The binder covers a helix and a neighbouring strand of an OmpA-like domain-containing protein from Alphaproteobacteria, a surface where exposed leucines lie among arginines. Every structure and effect described here is computed, and none is measured.

Target: MRVDFLGATTRLTPDAERSLGSLAATMAESDGRLQLKAYAGGTGEPLGSARRLSLSRALAVRSFLIEQGIRSTRIDVRALGRAEDSGPPERVDIVLLTQ

Starting 94-residue minibinder: MRLWDLVERGTPEGLRELLDEMDRALEEYLRKDPDLDDPEFVAMADAYIEFQDKYPPEPDMTAEDYAAMFDPETARRLLEAFERAYERWRRRQQ

This is the structural model for those sequences.
């Protein structure tokens, strides 16, 4: 699952909030964990600034999921900064971790 | 609880609780004052990021795995930097 961000913001879009709400409902029926892989810096920002923006995005997603009832210890945050793939440069990828 | 006490236990559960506490501190900052260029945020975030790079929370990591990678001098330096920046920011909120 993936949520996109506009420009250099840390604000969740309405589409992102809907997707995260659905994810939270699914998580309430399981005991898996989530890893939030956050990216930023598609505009040539210094790598340190990109890492910090990506951290802020991961934390915004984490905060919303907690608000929806997910236990905070089920959520791992990874601030990865500049993406090295061809995907959207301003995003958070959400990976379901089993076990 | 002090962050150092959590990491000193050297268990995956302790690391997860530590990262959760650091996450909470950063979330509190961002909720009240979302200035990503604030020197205290930069100091907290940089310490957190370096700590996470050295001690990534992996779902299948054992206590033995954490013990093998744990460097108490580096961990203490990063956690103290984080805590000092958080305390400086908290004083500004008064």
């Amino acid at each position: 699952m993936r949520v996109d961000f506009l420009g250099a913001t840390t604000r969740l879009t309405p589409d992102a909030e809907r997707s995260l709400g659905s994810l939270a409902a699914t998580m309430a029926e399981s005991d898996g964990r989530l890893q939030l892989k956050a990216y930023a810096g598609g505009t040539g920002e210094p790598l340190g600034s990109a890492r910090r923006l990506s951290l802020s995005r991961a934390l915004a997603v984490r905060s919303f999921l907690i608000e929806q009832g997910i236990r905070s210890t089920r959520i791992d945050v990874r601030a990865l900064g500049r993406a090295e793939d061809s995907g959207p440069p301003e995003r958070v990828d959400i990976v379901l971790l089993t076990q | 609880m002090r962050l150092w006490d959590l990491v000193e236990r050297g268990t995956p559960e302790g690391l997860r609780e530590l990262l959760d506490e650091m996450d909470r501190a950063l979330e509190e900052y961002l909720r009240k004052d979302p200035d990503l260029d604030d020197p205290e945020f930069v100091a907290m975030a940089d310490a957190y990021i370096e700590f996470q790079d050295k001690y990534p929370p992996e779902p299948d990591m054992t206590a033995e795995d954490y013990a093998a990678m744990f460097d108490p001098e580096t961990a203490r330096r990063l956690l103290e930097a984080f805590e000092r920046a958080y305390e400086r920011w908290r004083r500004r909120q008064q």

The binder's second helix surrounds target Leu59 and offers Asp20, Asp23 and Glu27 to target Arg62. Its third helix covers target Leu55 and pairs Asp46 and Asp53 with target Arg52 and Arg51, respectively.

## Mutant 1

Once p.Asp20Glu + p.Asp23Gln + p.Gln52Glu is made, the binder is predicted to grip about as tightly as the starting design. Glu20 keeps the salt bridge to target Arg62, Gln23 replaces its own with a hydrogen bond, and Glu52 loses the hydrogen bond to the backbone of target Val77. None is carried forward.

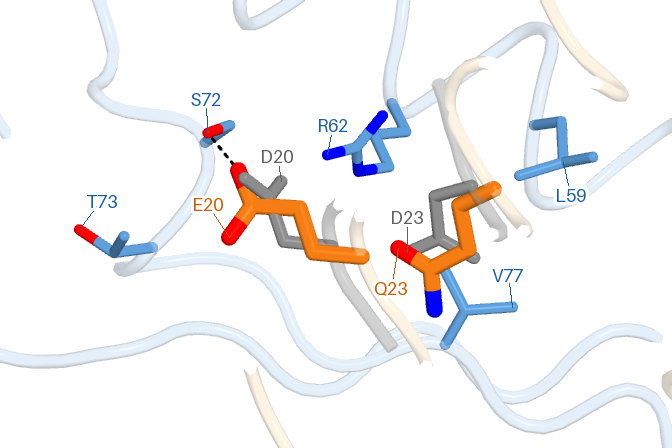
Mutations p.Asp23Gln and p.Asp20Glu near target Leu59, Arg62 and Ser72, with old side chains gray, new ones orange and target residues blue. These views use one predicted model apiece and draw its polar contacts as dashes; only those that persist from model to model count as bonds in the text.

## Mutant 2

The p.Arg16Pro + p.Phe41Arg + p.Gln52Asn mutant looks, as modelled, like a far worse binder than the starting design. No reliable bound structure emerges. Proline may disrupt the second helix where Arg16 lay against target Arg33, but its effect is not isolated.

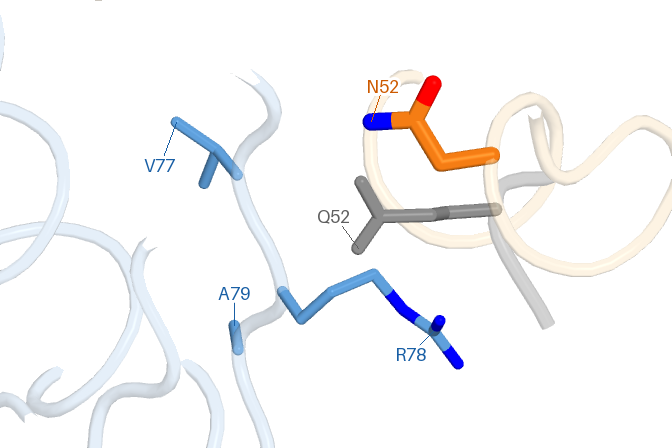
Mutation p.Gln52Asn near target Val77, Arg78 and Ala79.

## Mutant 3

With p.Pro59Asn installed, the binder is expected to prove equivalent. The loop proline only grazes target Arg33 and Leu97, whereas asparagine hydrogen-bonds to Arg33, perhaps gaining little over bonding to water. The starting design stays.

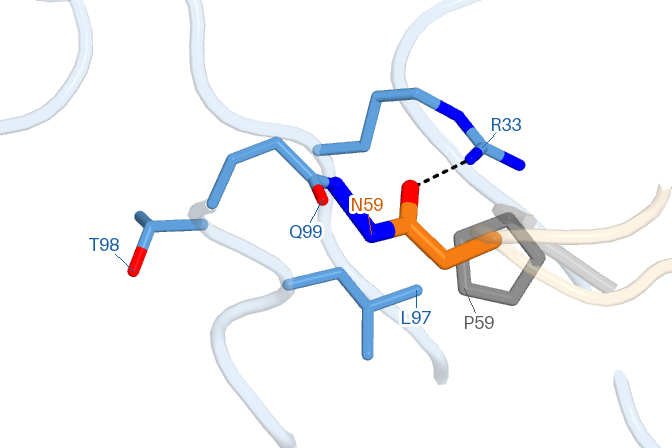
Mutation p.Pro59Asn near target Arg33, Leu97 and Thr98.

## Mutant 4

By prediction, p.Asp23Glu + p.Pro59Asn binds more tightly than the starting design, and becomes the best design so far. Glu23 retains the contacts with target Leu59 and Arg62, salt bridge included, and its extra methylene lets it reach target Val77. Asn59 again bonds to target Arg33. Since that was neutral alone, the gain probably comes from Glu23 or the combination.

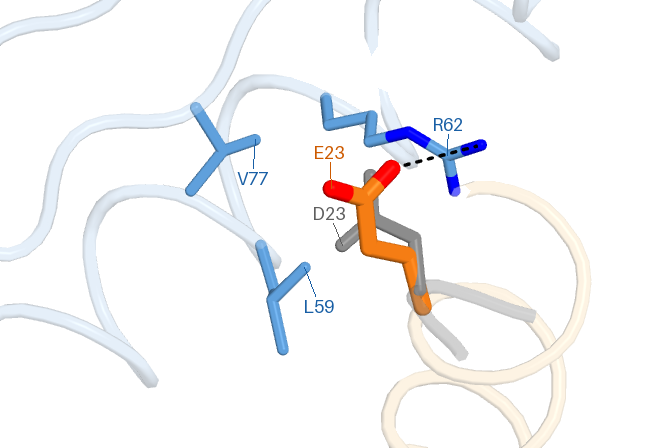
Mutation p.Asp23Glu near target Leu59, Arg62 and Val77.

## Mutant 5

In the model, p.Gln52Asn seems binding-neutral and is not kept. The shorter amide on the third helix exchanges a hydrogen bond to the backbone of target Val77 for one to target Arg78, apparently an even trade.

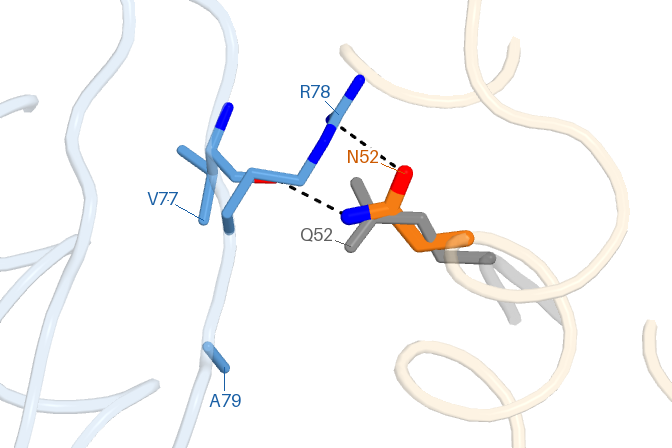
Mutation p.Gln52Asn beside target Val77 and Arg78.

## Mutant 6

The p.Ala25Arg + p.Gln52Thr + p.Trp89Phe mutant is computed to bind about as strongly as the best design so far, which stands. Helical positions 25 and 89 make no lasting target contact in either form. Thr52 gives up the bond to target Val77, suggesting again that it is dispensable.

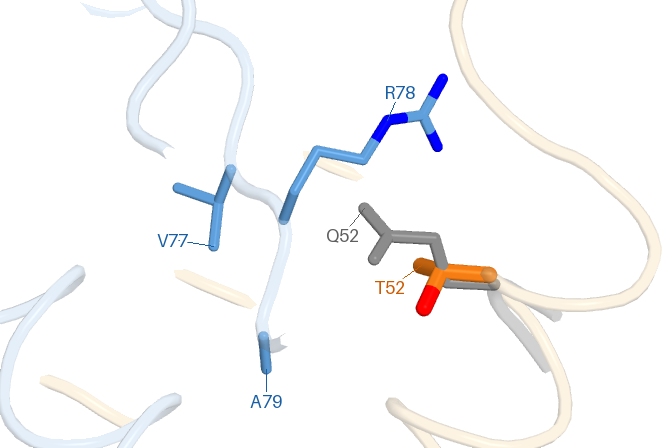
Mutation p.Gln52Thr near target Val77, Arg78 and Ala79.

## Mutant 7

Once p.Arg16Ala + p.Ala45Tyr + p.Gln52Phe is made, the predicted grip is far looser than that of the best design so far. The binder cannot be placed reliably. Ala45, on its third helix, previously sat against target Arg52, where a tyrosine ring may not fit, although the other mutations could also be responsible.

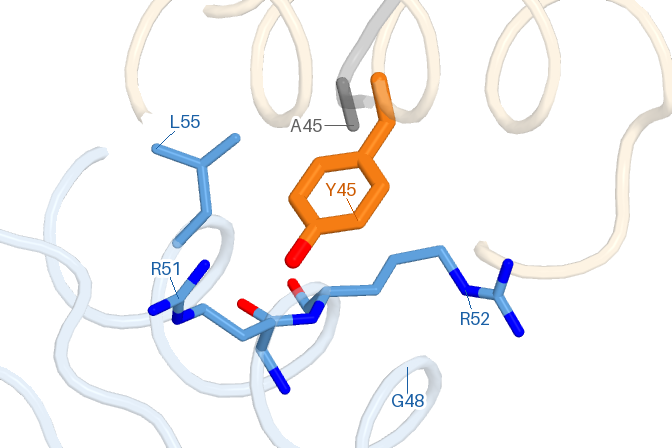
Mutation p.Ala45Tyr near target Arg51, Arg52 and Leu55.

## Mutant 8

The modelled p.Ile49Leu mutant looks neither better nor worse than the best design so far, and is set aside. Moving the branch of this third-helix side chain loses contact with target Arg52 but preserves packing against target Arg51 and Leu55, which seems sufficient.

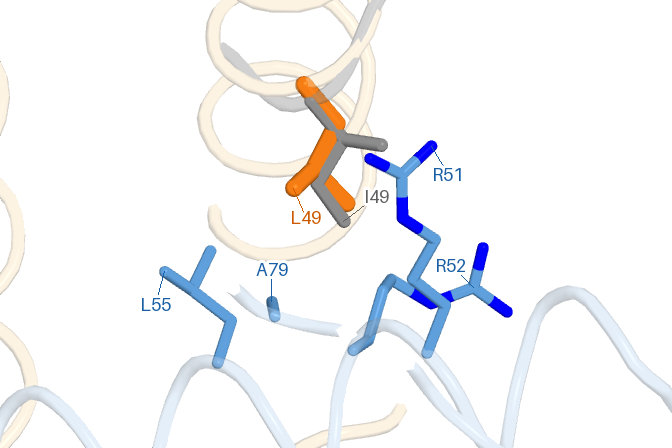
Mutation p.Ile49Leu near target Arg51, Arg52 and Leu55.

## Mutant 9

With p.Pro57Lys installed, the prediction is an equivalent binder. This loop position keeps its backbone hydrogen bond to target Arg78, but trades packing there for packing and a salt bridge with target Asp76. The changes may cancel, and proline stays.

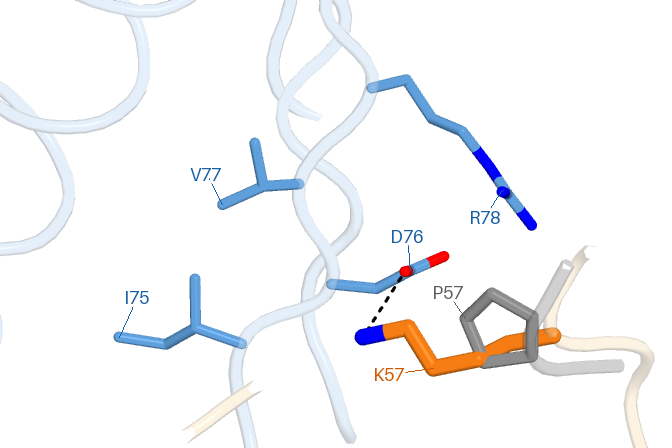
Mutation p.Pro57Lys near target Asp76 and Arg78.

## Mutant 10

Taken as a whole, p.Asp20Ser + p.Glu23Asp + p.Arg31Glu is expected to bind less tightly than the best design so far. Ser20 offers target Arg62 a hydrogen bond in place of a salt bridge, and Asp23 no longer reaches target Val77. Position 31, formerly brushing target Ser63, now puts negative charge near target Glu67. Any of these second-helix changes could contribute.

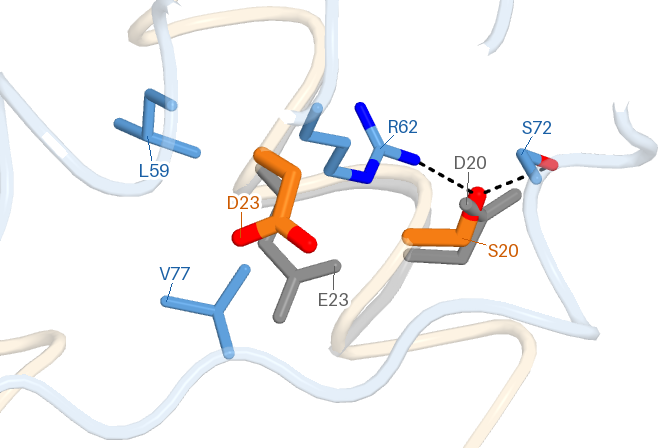
Mutations p.Glu23Asp and p.Asp20Ser near target Leu59, Arg62, Ser72 and Val77.

## Mutant 11

In the calculation, p.Asp33Val + p.Asp60Gly seems binding-neutral and is dropped. Neither the second-helix position 33 nor the loop position 60 engages the target steadily, before or after.

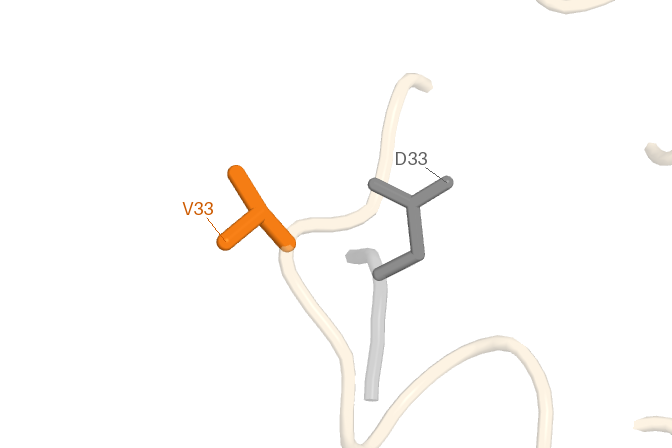
Mutation p.Asp33Val, with no target residue close enough to draw.

## Mutant 12

The p.Leu36Met mutant is predicted to bind about as strongly as the best design so far. The loop leucine rests on target Leu53, and flexible methionine also reaches target Arg52 and Ser56. The wider contact brings no evident benefit, so leucine remains.

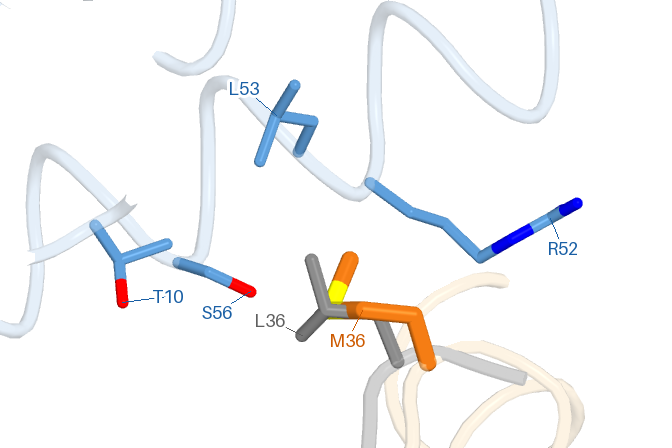
Mutation p.Leu36Met near target Arg52, Leu53 and Ser56.

## Mutant 13

Once p.Asp53Asn is made, the computed grip is about unchanged. The neutral amide loses the salt bridge to target Arg51, while contacts appear elsewhere, including binder Ile49 against target Ala79. The bridge may be worth little, or its loss may be offset. Aspartate is retained.

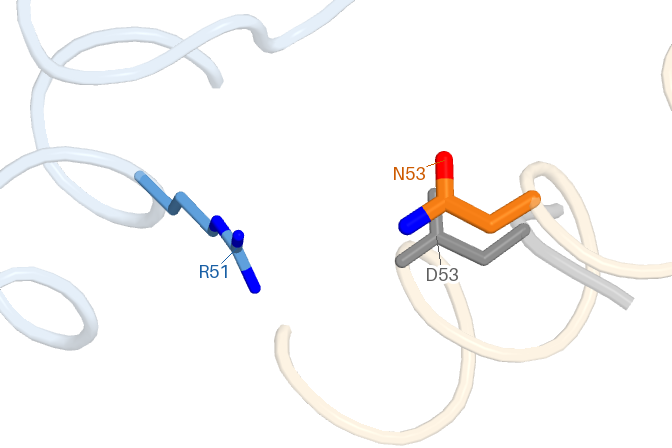
Mutation p.Asp53Asn near target Arg51.

## Mutant 14

The p.Asp20Lys + p.Leu36Tyr mutant looks, in prediction, like a worse binder than the best design so far. Lys20 leaves target Arg62 and Ser72 for target Thr73, Ile75 and a salt bridge with Asp76, and binder Glu23 stops packing against Arg62. Tyr36 shifts from target Leu53 to Thr10 and Ser56. Disturbing the acidic cluster is a plausible cause, though the tyrosine may share the blame.

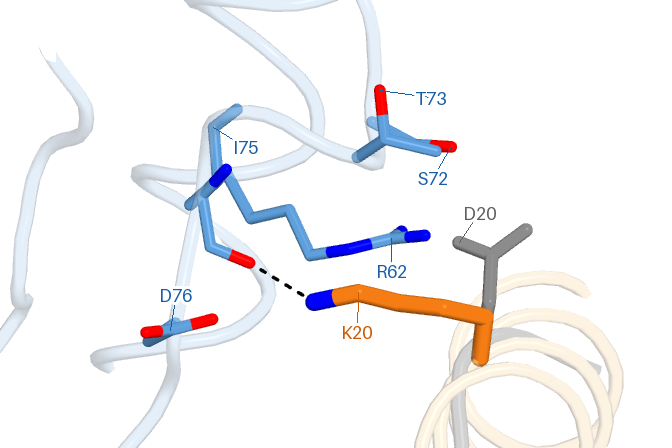
Mutation p.Asp20Lys near target Arg62, Ser72 and Asp76.

## Mutant 15

With p.Asp46Thr + p.Pro57Glu installed, the binder is modelled as equivalent, and neither is kept. Thr46 loses the salt bridge to target Arg52. Glu57 holds the backbone bond to target Arg78 but approaches the like-charged target Asp76. New contacts, from binder Arg16 to target Ile75 and binder Leu36 to target Ser56, may compensate.

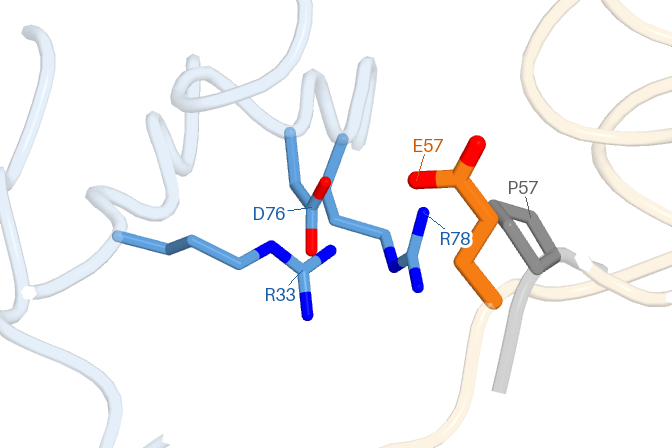
Mutation p.Pro57Glu near target Arg33, Asp76 and Arg78.

## Mutant 16

Taken together, p.Val7Ala + p.Pro34Gly + p.Asp60Gly is predicted to tighten binding, and all three join the best design so far. Position 7 lies in the first helix and the others in loops, all without steady target contact before or after. Binder Glu27 now hydrogen-bonds to target Ser63 and binder Leu36 meets target Ser56, but these shifts do not clearly explain the gain.

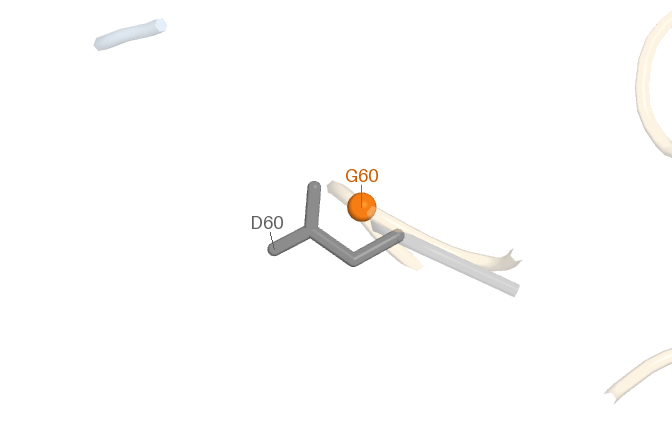
Mutation p.Asp60Gly, with no target residue near enough to show.

## Mutant 17

In the model, p.Arg16Asp + p.Ala45Leu + p.Asp46Glu seems to hurt binding greatly, leaving no trustworthy complex. In the best design so far, Arg16 pairs with target Asp76, which aspartate could repel. Ala45 and Asp46 both meet target Arg52, which larger residues could crowd. These possibilities cannot be separated.

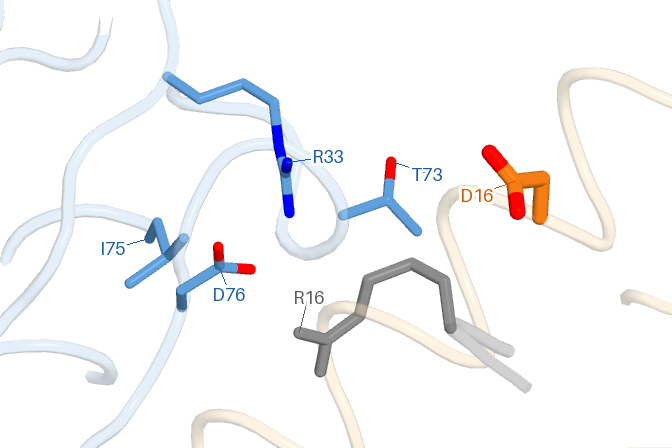
Mutation p.Arg16Asp, laid onto the earlier design's pose, near target Arg33, Thr73 and Asp76.

## Mutant 18

The p.Tyr55Phe mutant is computed to bind more strongly than the best design so far, and is kept. Neither ring at this loop position contacts the target steadily, and binder Leu36 loses its contact with target Ser56. The contacts do not explain the gain, though removing the hydroxyl might help the loop settle.

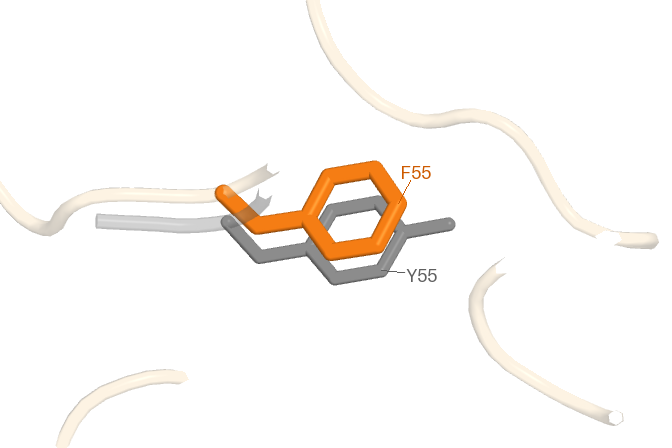
Mutation p.Tyr55Phe, with no target residue close enough to draw.

## The resulting design

The overall best carries p.Val7Ala + p.Asp23Glu + p.Pro34Gly + p.Tyr55Phe + p.Pro59Asn + p.Asp60Gly and is predicted to bind far better than the start. Its Asn59 now bonds to the backbone of target Thr98.

Final sequence: MRLWDLAERGTPEGLRELLDEMERALEEYLRKDGDLDDPEFVAMADAYIEFQDKFPPENGMTAEDYAAMFDPETARRLLEAFERAYERWRRRQQ

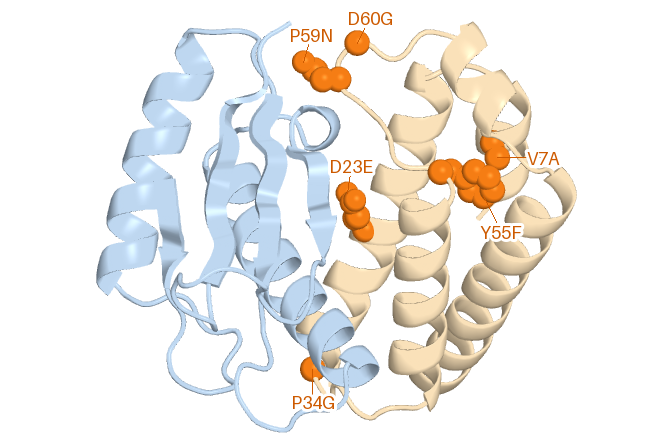
The final complex, with the target pale blue, the binder pale orange and side chains that differ from the start as orange spheres.

The predictions favor acidic binder residues at 20, 23 and 27 around target Arg62, with glutamate at 23, accompanied by Asn59, reaching the target strand. The favored designs keep nonpolar cover for the target's leucines: binder Leu26 and Leu30 on Leu59, Tyr48 and Ile49 on Leu55, and Leu36 on Leu53. Away from the interface, they favor binder Phe55 and the combination of Ala7, Gly34 and Gly60.

Binder positions 52 and 57 tolerate several polar residues, and the salt bridge from either 46 or 53 appears expendable. The predictions argue against removing the acid at binder position 20, enlarging Ala45 or replacing Arg16, although each warning rests on mutants that carry other changes too.